The target is an SMI1/KNR4 family protein from Streptomyces. Its site for a 66-residue helical minibinder is formed by helix, strands and loops together.

Target sequence: MADPTRSAWFNRMTATGLTVSGDPAPVGVPSVIEAMQSVANWEVQPVAEVPLSHPEALQEVDRQWYTQATHNGLFGEGNSFLLSISGSGSSAFGWVVVKWVPGAELAPRLARAEEGLDFVAMSMDGRVVCAVTEEEYEYWIVVQHLR

Starting binder sequence: KRSTHRPRLLYKLLDALMAELDRLLEEEDEDDDDDSEEREEEIEELMEAIIEALISMIVAMIRRAQ

The predicted pose of the binder on its target:
């Protein structure tokens, strides 16, 4: 049974270029709200910044985010992770299980959408949160270790 | 240089927290003994999280003025 709002949400997810798993999100991991709290507060410092004026800013955001995600252990078996993107229904649908694939253009594809490129990702075991946000003069890549 | 935490995710967090609080406040409870204490604690935790988000917004605004 396809809810139009749910269908639009999943269409946005598949437009990221990631493989969207039909698997349910793991039980017992931090919620999307809890993950956002860890990366969206005044004490947070970015692990990488990409100026908005950078000639290929969005591609550089993807490169930096992927590097930080890999280094910090975001990706699980089969390059799987949990993703929450901006837009209608993000709180209602929670985490979506996705897999990173070669050639994915996450930040550029999200930036084309009216909802914007901001996203939060979490490892399947709930230990690592990686996020991208657009700030006034630069994009920030943020990493937090929860447990 | 502005190393301010710009609030796009912070605004989204605040919106999500406010929506959750509204949901909890709008729930009718025919039996006030059922989950009432847990709901009060959840509401208090949400209020604290909202206050912290607002403080973060204020700090970001102050840093931008510098």
């Amino acid at each position: 049974m396809a809810d139009p709002t749910r269908s639009a949400w999943f269409n946005r997810m598949t437009a990221t270029g990631l493989t969207v798993s039909g698997d349910p999100a793991p039980v017992g991991v931090p919620s999307v709200i809890e993950a956002m709290q860890s990366v969206a507060n005044w004490e947070v410092q970015p692990v990488a910044e990409v100026p908005l004026s950078h000639p290929e800013a969005l591609q550089e955001v993807d490169r930096q985010w992927y590097t930080q995600a890999t280094h910090n252990g975001l990706f699980g078996e089969g390059n799987s992770f949990l993703l929450s993107i901006s837009g209608s229904g993000s709180s209602a649908f929670g985490w979506v299980v996705v897999k990173w694939v070669p050639g994915a253009e996450l930040a550029p594809r999200l930036a084309r959408a009216e909802e914007g490129l901001d996203f939060v990702a979490m490892s399947m075991d709930g230990r690592v949160v990686c996020a991208v946000t657009e700030e006034e003069y630069e994009y920030w890549i943020v990493v937090q270790h929860l447990r | 240089k502005r190393s301010t935490h710009r609030p796009r995710l912070l605004y989204k967090l605040l919106d999500a927290l406010m929506a959750e609080l509204d949901r909890l406040l709008e729930e009718e409870d025919e039996d006030d003994d059922d989950d009432s204490e847990e709901r009060e604690e959840e509401i208090e935790e949400l209020m604290e999280a909202i206050i912290e988000a607002l403080i973060s917004m204020i700090v970001a605004m102050i840093r931008r003025a510098q």

Binder helix 1 lies against target helical residues I33, M36 and Q37, nearby A40, and strand residues T133 and E134, while helix 2 meets the target loop bearing N41 and W42. All structures and effects on binding here are computed, so they are plausible estimates and not measurements. Each mutant is made from and compared with the reference, the best design so far.

Problem: Binder R6, in the loop before helix 1, grazes target E135, and binder V59, in helix 2, rests on target W42. What do R6P and V59I do together?

Solution: The pair is predicted to be beneficial and enters the reference. P6 and I59 keep the same partners, while binder P7 now meets target T133 and binder R8 gains hydrogen bonds to target E115 and T133. Proline may steady the loop, or isoleucine may cover the tryptophan better; neither edit can be credited alone.

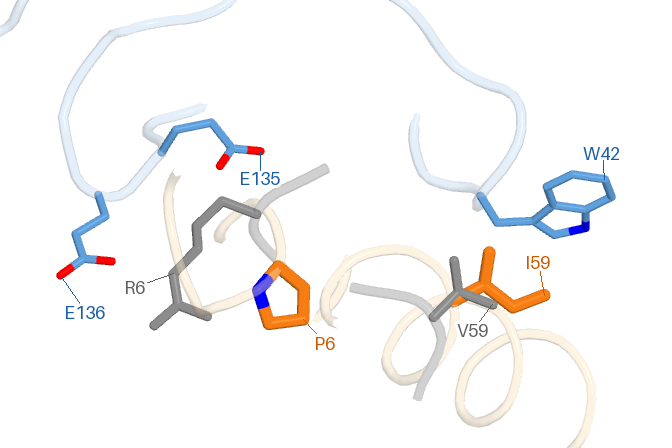
R6P and V59I beside target W42, E135 and E136, with old side chains gray, new ones orange and target residues blue. In every panel, a dashed line is a polar contact in that particular model; the text counts only contacts that most of the models share.

Problem: Binder L17 in helix 1 touches target I33, and binder I59 touches target W42. How does a mutant with L17K and I59L fare?

Solution: It is predicted to be strongly deleterious, and the reference stands. No reliable bound arrangement emerges. Placing a charge against hydrophobic I33 is a plausible cause, though I59L may contribute.

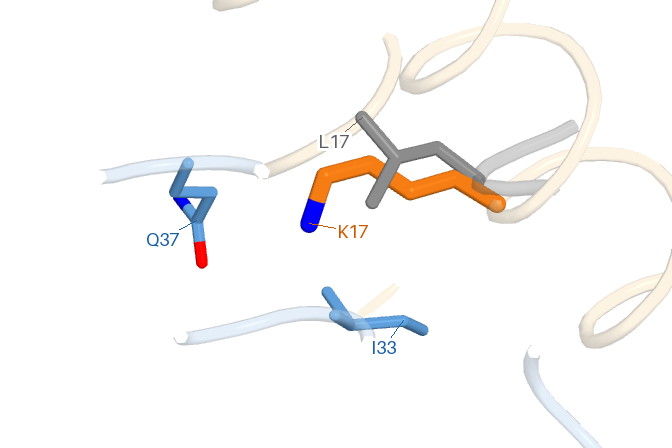
L17K near target I33 and Q37.

Problem: Binder R8 forms salt bridges with target D118 and E134, and binder R63 hydrogen-bonds to the backbone of target W42. What follows from R8M with R63V?

Solution: The prediction is neutral, so neither edit is kept. M8 loses the salt bridges but retains backbone hydrogen bonds to target T133 and E134. V63 has no lasting partner, while binder A60 and R64 reach target W42 and W140, respectively. Either the arginines contribute little, or the new contacts compensate.

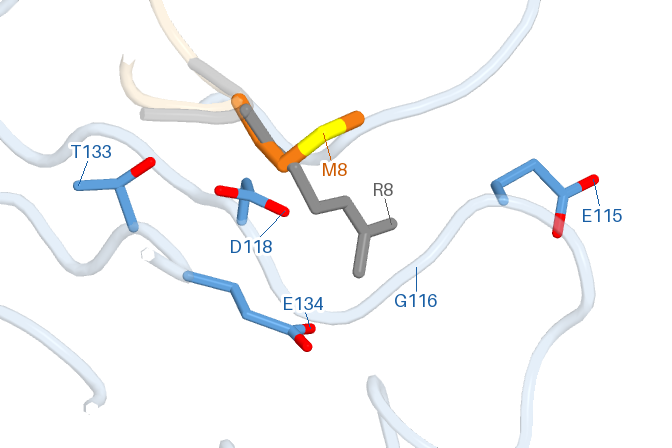
R8M among target E115, G116, D118, T133 and E134.

Problem: Binder I59 lies against target W42. What happens with I59H alone?

Solution: This edit is predicted to be neutral, and I59 stays. Histidine still contacts W42, and binder L9 picks up target M36. A flat ring apparently serves about as well as a branched hydrocarbon here.

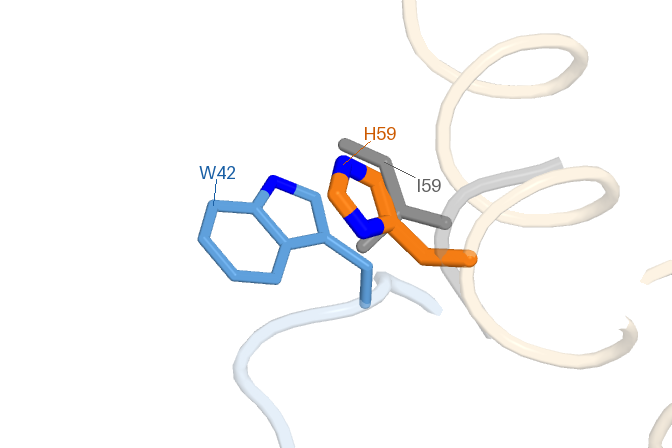
I59H beside target W42.

Problem: Binder L9 sits among target A40, V120 and T133, while binder S56 touches target N41 and W42 and hydrogen-bonds to the W42 backbone. What about L9T with S56M?

Solution: The combination is predicted to be deleterious and is dropped. T9 loses V120, and its backbone hydrogen bond moves from target T133 to E135. M56 keeps both neighbors but loses the hydrogen bond, and binder P7 leaves target T133 and E135. Reduced hydrophobic contact at position 9 or the missing serine hydroxyl could be responsible.

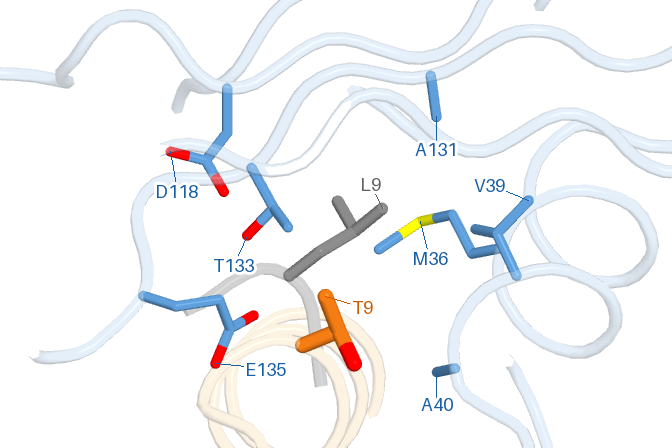
L9T among target M36, V39, A40, D118, A131, T133 and E135.

Problem: Binder R2, near the chain's start, has no stable target partner. Does reversing its charge with R2E matter?

Solution: The reversal is predicted to be neutral and is not retained. E2 only brushes target Y137, probably too loosely for charge to count. Added contacts from binder L9 to target M36 and binder R63 to target W42 bring no clear advantage.

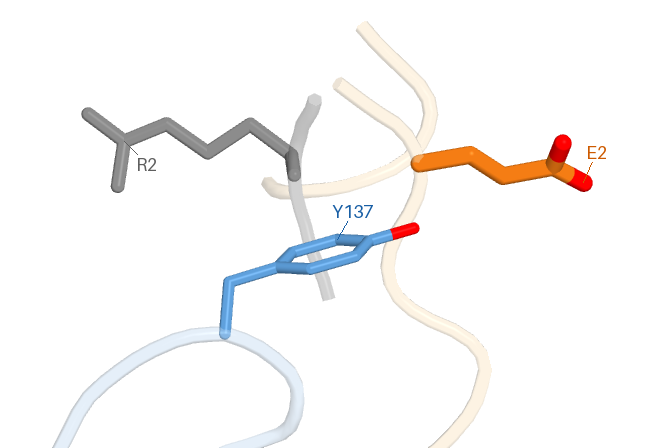
R2E near target Y137, with the old binder superimposed on the new pose.

Problem: Binder L10 in helix 1 contacts target A40, whereas binder R2 remains free. What is the effect of R2H with L10A?

Solution: Together they are predicted to be neutral, leaving the reference unchanged. H2 skims target Y137, and A10 hardly reaches A40. That suggests the leucine's contact with A40 is worth little by itself.

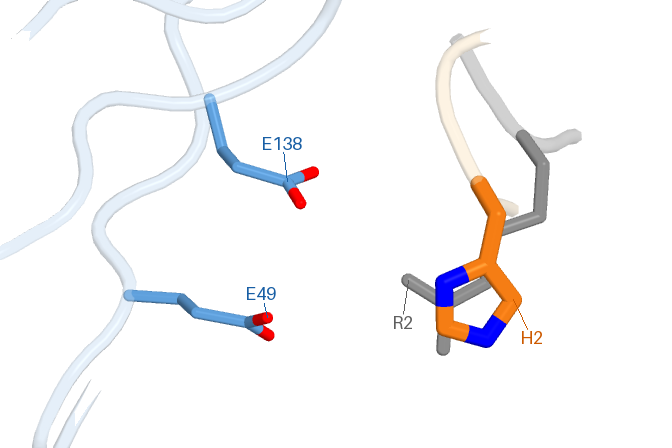
R2H with target E49 and E138.

Problem: Binder S3 hydrogen-bonds to target E135, and binder L17 leans on target I33. How do S3D and L17V compare?

Solution: A neutral effect is predicted, and both edits are set aside. D3 has no steady contact, but V17 still meets I33. The binder shifts, moving its P7 onto target W140 and bringing its R8 backbone into a hydrogen bond with E135. A smaller hydrophobic residue seems acceptable at position 17.

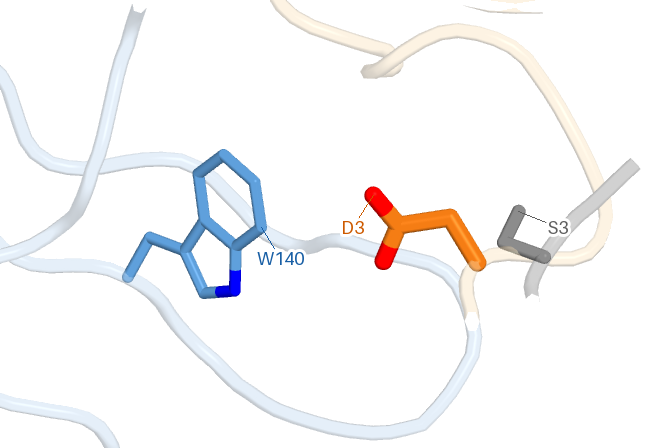
S3D with target W140, the old binder overlaid on the new pose.

Problem: Binder L9 nestles against target A40, V120 and T133. What does the larger, aromatic side chain of L9Y do?

Solution: Tyrosine is predicted to be deleterious, so leucine remains. Y9 reaches target N41, E135 and W140 and hydrogen-bonds to the N41 backbone, yet it loses V120 as the binder shifts. Both the threonine and tyrosine mutants give up V120 and displace binder P7, suggesting that leucine's fit matters more than having many neighbors.

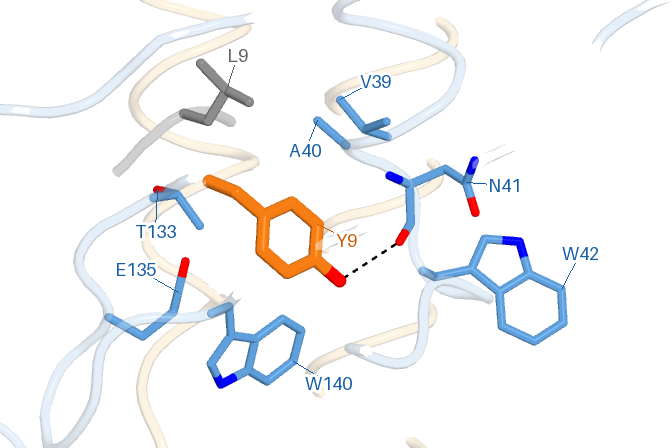
L9Y among target V39, A40, N41, W42, T133, E135 and W140.

Problem: Binder R2 holds nothing on the target consistently. What if R2Q removes its charge?

Solution: Glutamine is predicted to be neutral and is not adopted. It makes only glancing contact with target E136 and Y137. As with glutamate and histidine, this position appears too peripheral to matter much.

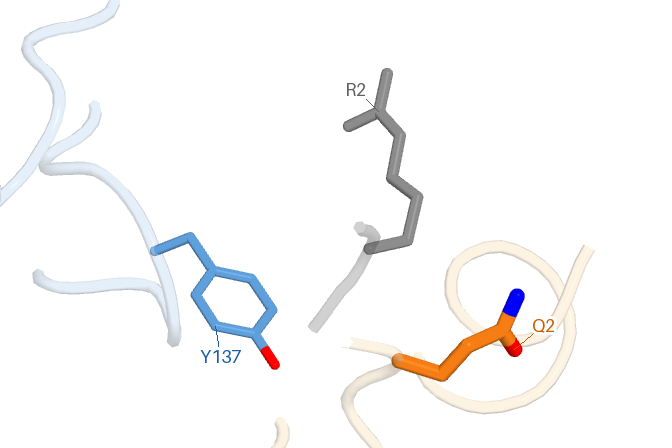
R2Q near target Y137, with the old binder placed on the new pose.

Problem: Binder R8 pairs with target D118 and E134, and binder L17 contacts target I33. What comes of R8K with L17F?

Solution: This mutant is predicted to be deleterious and is discarded. K8 makes only a backbone hydrogen bond to target E135, while F17 touches target I33 and Q37. The binder moves, and its L9 loses target V120. Since the R8M mutant tolerates losing the salt bridges, phenylalanine's bulk is a reasonable suspect, though it is not tested alone.

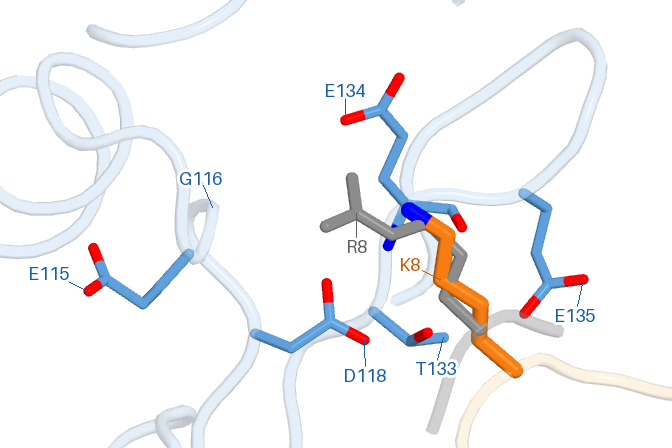
R8K among target E115, G116, D118, T133, E134 and E135.

Problem: Binder P6 makes only faint contact with target E135. How does P6E turn out?

Solution: It is predicted to be deleterious, and P6 is retained. E6 scarcely reaches target E134, binder P7 loses target T133 and E135, and binder R8 loses its bond to the target E115 backbone. Proline probably helps by shaping the loop for its neighbors, and glutamate may also be repelled by this acidic patch.

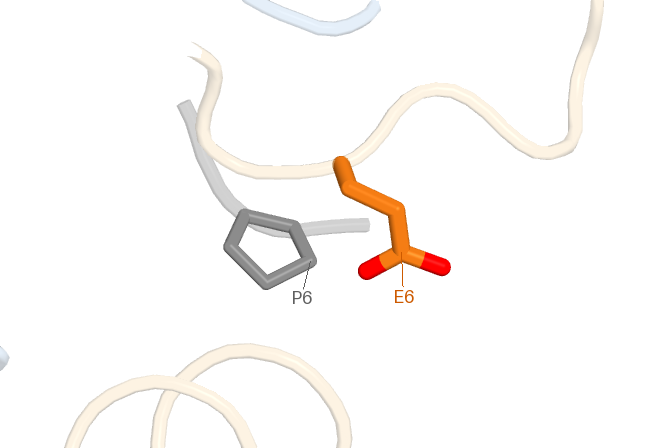
P6E, with no target residue close enough to be drawn.

Problem: Binder P7 rests on target T133 and E135, and binder L13 on target M36 and Q37. What do P7A and L13M produce?

Solution: The edits are predicted to be deleterious and are not kept. The binder cannot be placed with confidence, so contacts offer no explanation. A looser loop or a poorer fit against the target helix is possible.

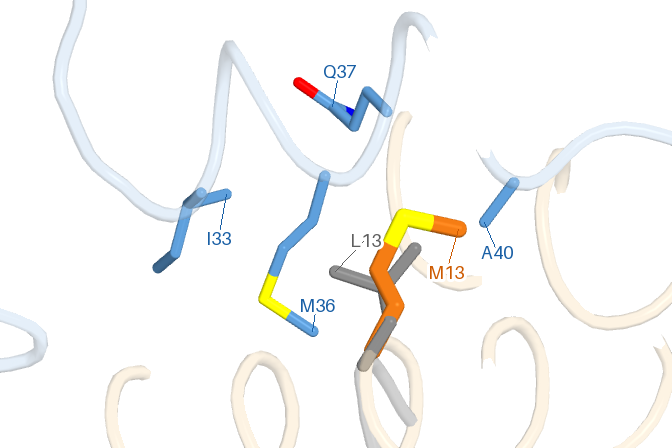
L13M near target I33, M36, Q37 and A40.

Problem: Binder L10 touches only target A40. What happens when L10M supplies a longer, unbranched side chain?

Solution: The edit is predicted to be strongly beneficial, and this mutant becomes the reference. M10 spans target A40 and N41. Binder A60 and R63 settle against target W42, and binder P7 meets target W140, although some contacts of binder R8 and S56 lapse. Flexible methionine may reach along the target loop where neither leucine nor alanine can, helping to seat both helices.

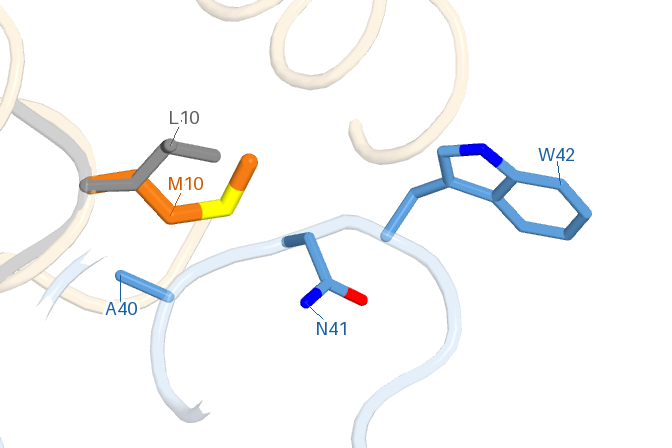
L10M beside target A40, N41 and W42.

Problem: Binder H5 touches target E136 and hydrogen-bonds to it through the backbone, while binder A19 in helix 1 has no regular partner. What results from H5Y with A19E?

Solution: A beneficial effect is predicted, and both edits join the reference. Y5 only grazes E136, and binder S3 and T4 lose hydrogen bonds to that target loop. However, E19 hydrogen-bonds to target S88 and the backbone of G89, binder R8 engages target E135, and binder L9 gains target V39. The carboxylate plausibly adds an anchor, though H5Y may share the credit.

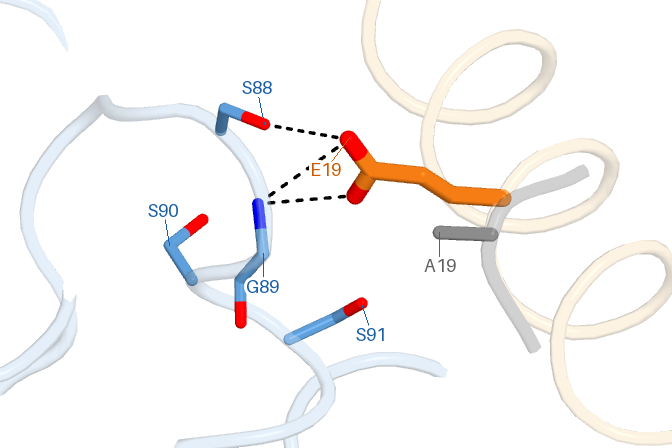
A19E beside target S88, G89, S90 and S91.

Problem: Binder R2 now brushes target Y137, and binder E19 bonds to target S88 and G89. Where do R2G and E19L lead?

Solution: They are predicted to be deleterious, so the reference holds. G2 has no stable contact, and L19 just skims G89. Leucine's side chain cannot accept hydrogen bonds, and given the earlier tolerance at position 2, that loss is the likelier cause.

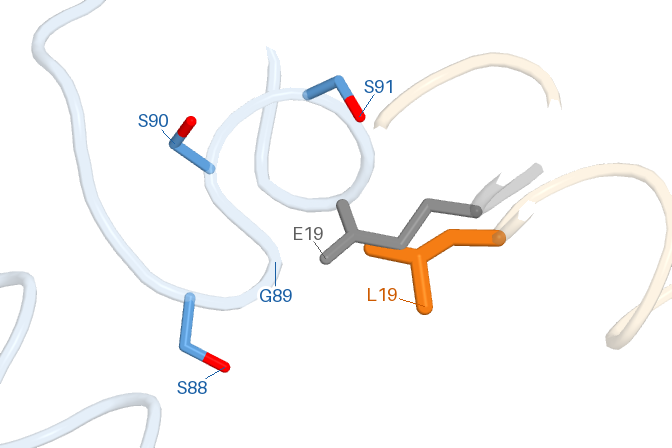
E19L beside target S88, G89, S90 and S91.

Problem: In the reference, binder M10 lies along target A40, N41 and W42. Lysine is also long and flexible, so what does M10K do?

Solution: Lysine is predicted to be strongly deleterious, and M10 stays. No dependable pose is found. Because even alanine is tolerated in an earlier mutant, the likely trouble is burying a charge in a largely nonpolar contact.

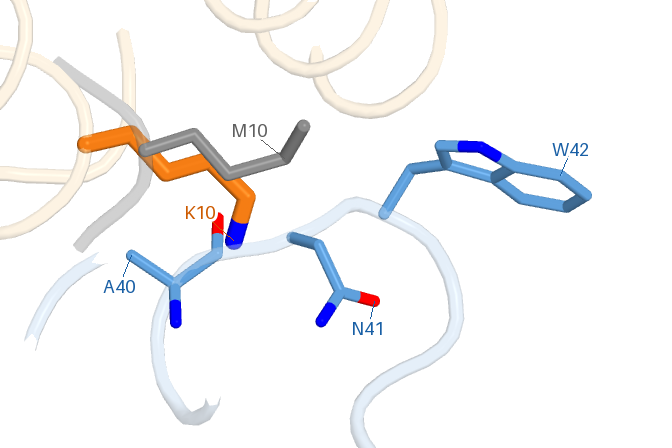
M10K near target A40, N41 and W42.

Problem: Binder R8 now rests against target E135 and hydrogen-bonds to it through its own backbone. What is the effect of R8K alone?

Solution: The swap is predicted to be neutral, and R8 is kept. K8 makes the same contacts. With no salt bridge left at this position, and a hydrogen bond that uses the main chain, lysine appears to be an adequate substitute.

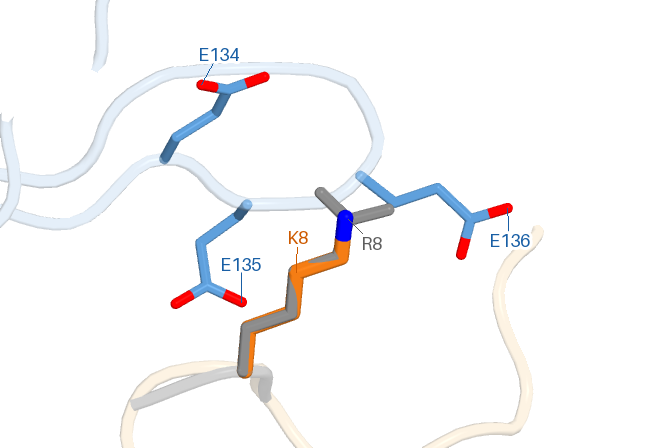
R8K beside target E134, E135 and E136.

The best design carries H5Y, R6P, L10M, A19E and V59I. It is predicted to be far better than the starting binder, and its interface is modelled with confidence.

Final binder sequence: KRSTYPPRLMYKLLDALMEELDRLLEEEDEDDDDDSEEREEEIEELMEAIIEALISMIIAMIRRAQ

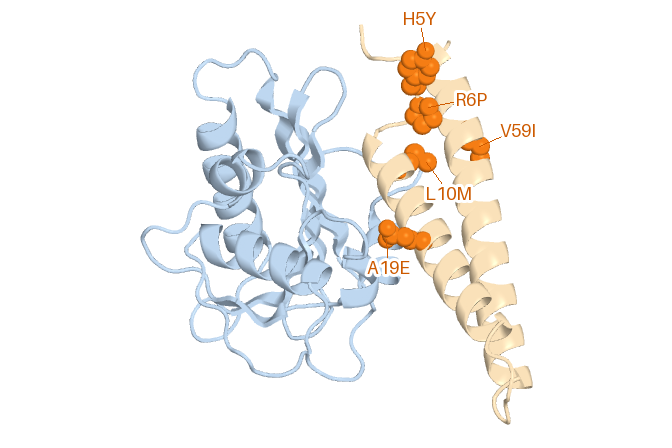
The whole final complex, with the target pale blue, the binder pale orange and side chains that differ from the start as orange spheres.

For this target, the predictions favor a hydrophobic face on binder helix 1: leucine at position 9 against target V39, A40 and T133, methionine at 10 along target A40, N41 and W42, and leucine at 13 against target M36, Q37 and A40. Polar contacts flank that face, with binder K12 pairing with target D118 and a glutamate at 19 accepting hydrogen bonds from target S88 and G89. Proline at binder position 6 seems to organize the preceding loop, where binder P7 meets target W140. On helix 2, binder S56, I59, A60 and R63 gather around target W42.

Binder positions 2 and 8 appear permissive, and 59 accepts histidine as well as isoleucine. The predictions disfavor lysine at 10, tyrosine at 9 and glutamate at 6. Less certainly, because the evidence comes from paired edits, they also argue against threonine at 9, lysine or phenylalanine at 17, leucine at 19, and replacing P7 and L13 together.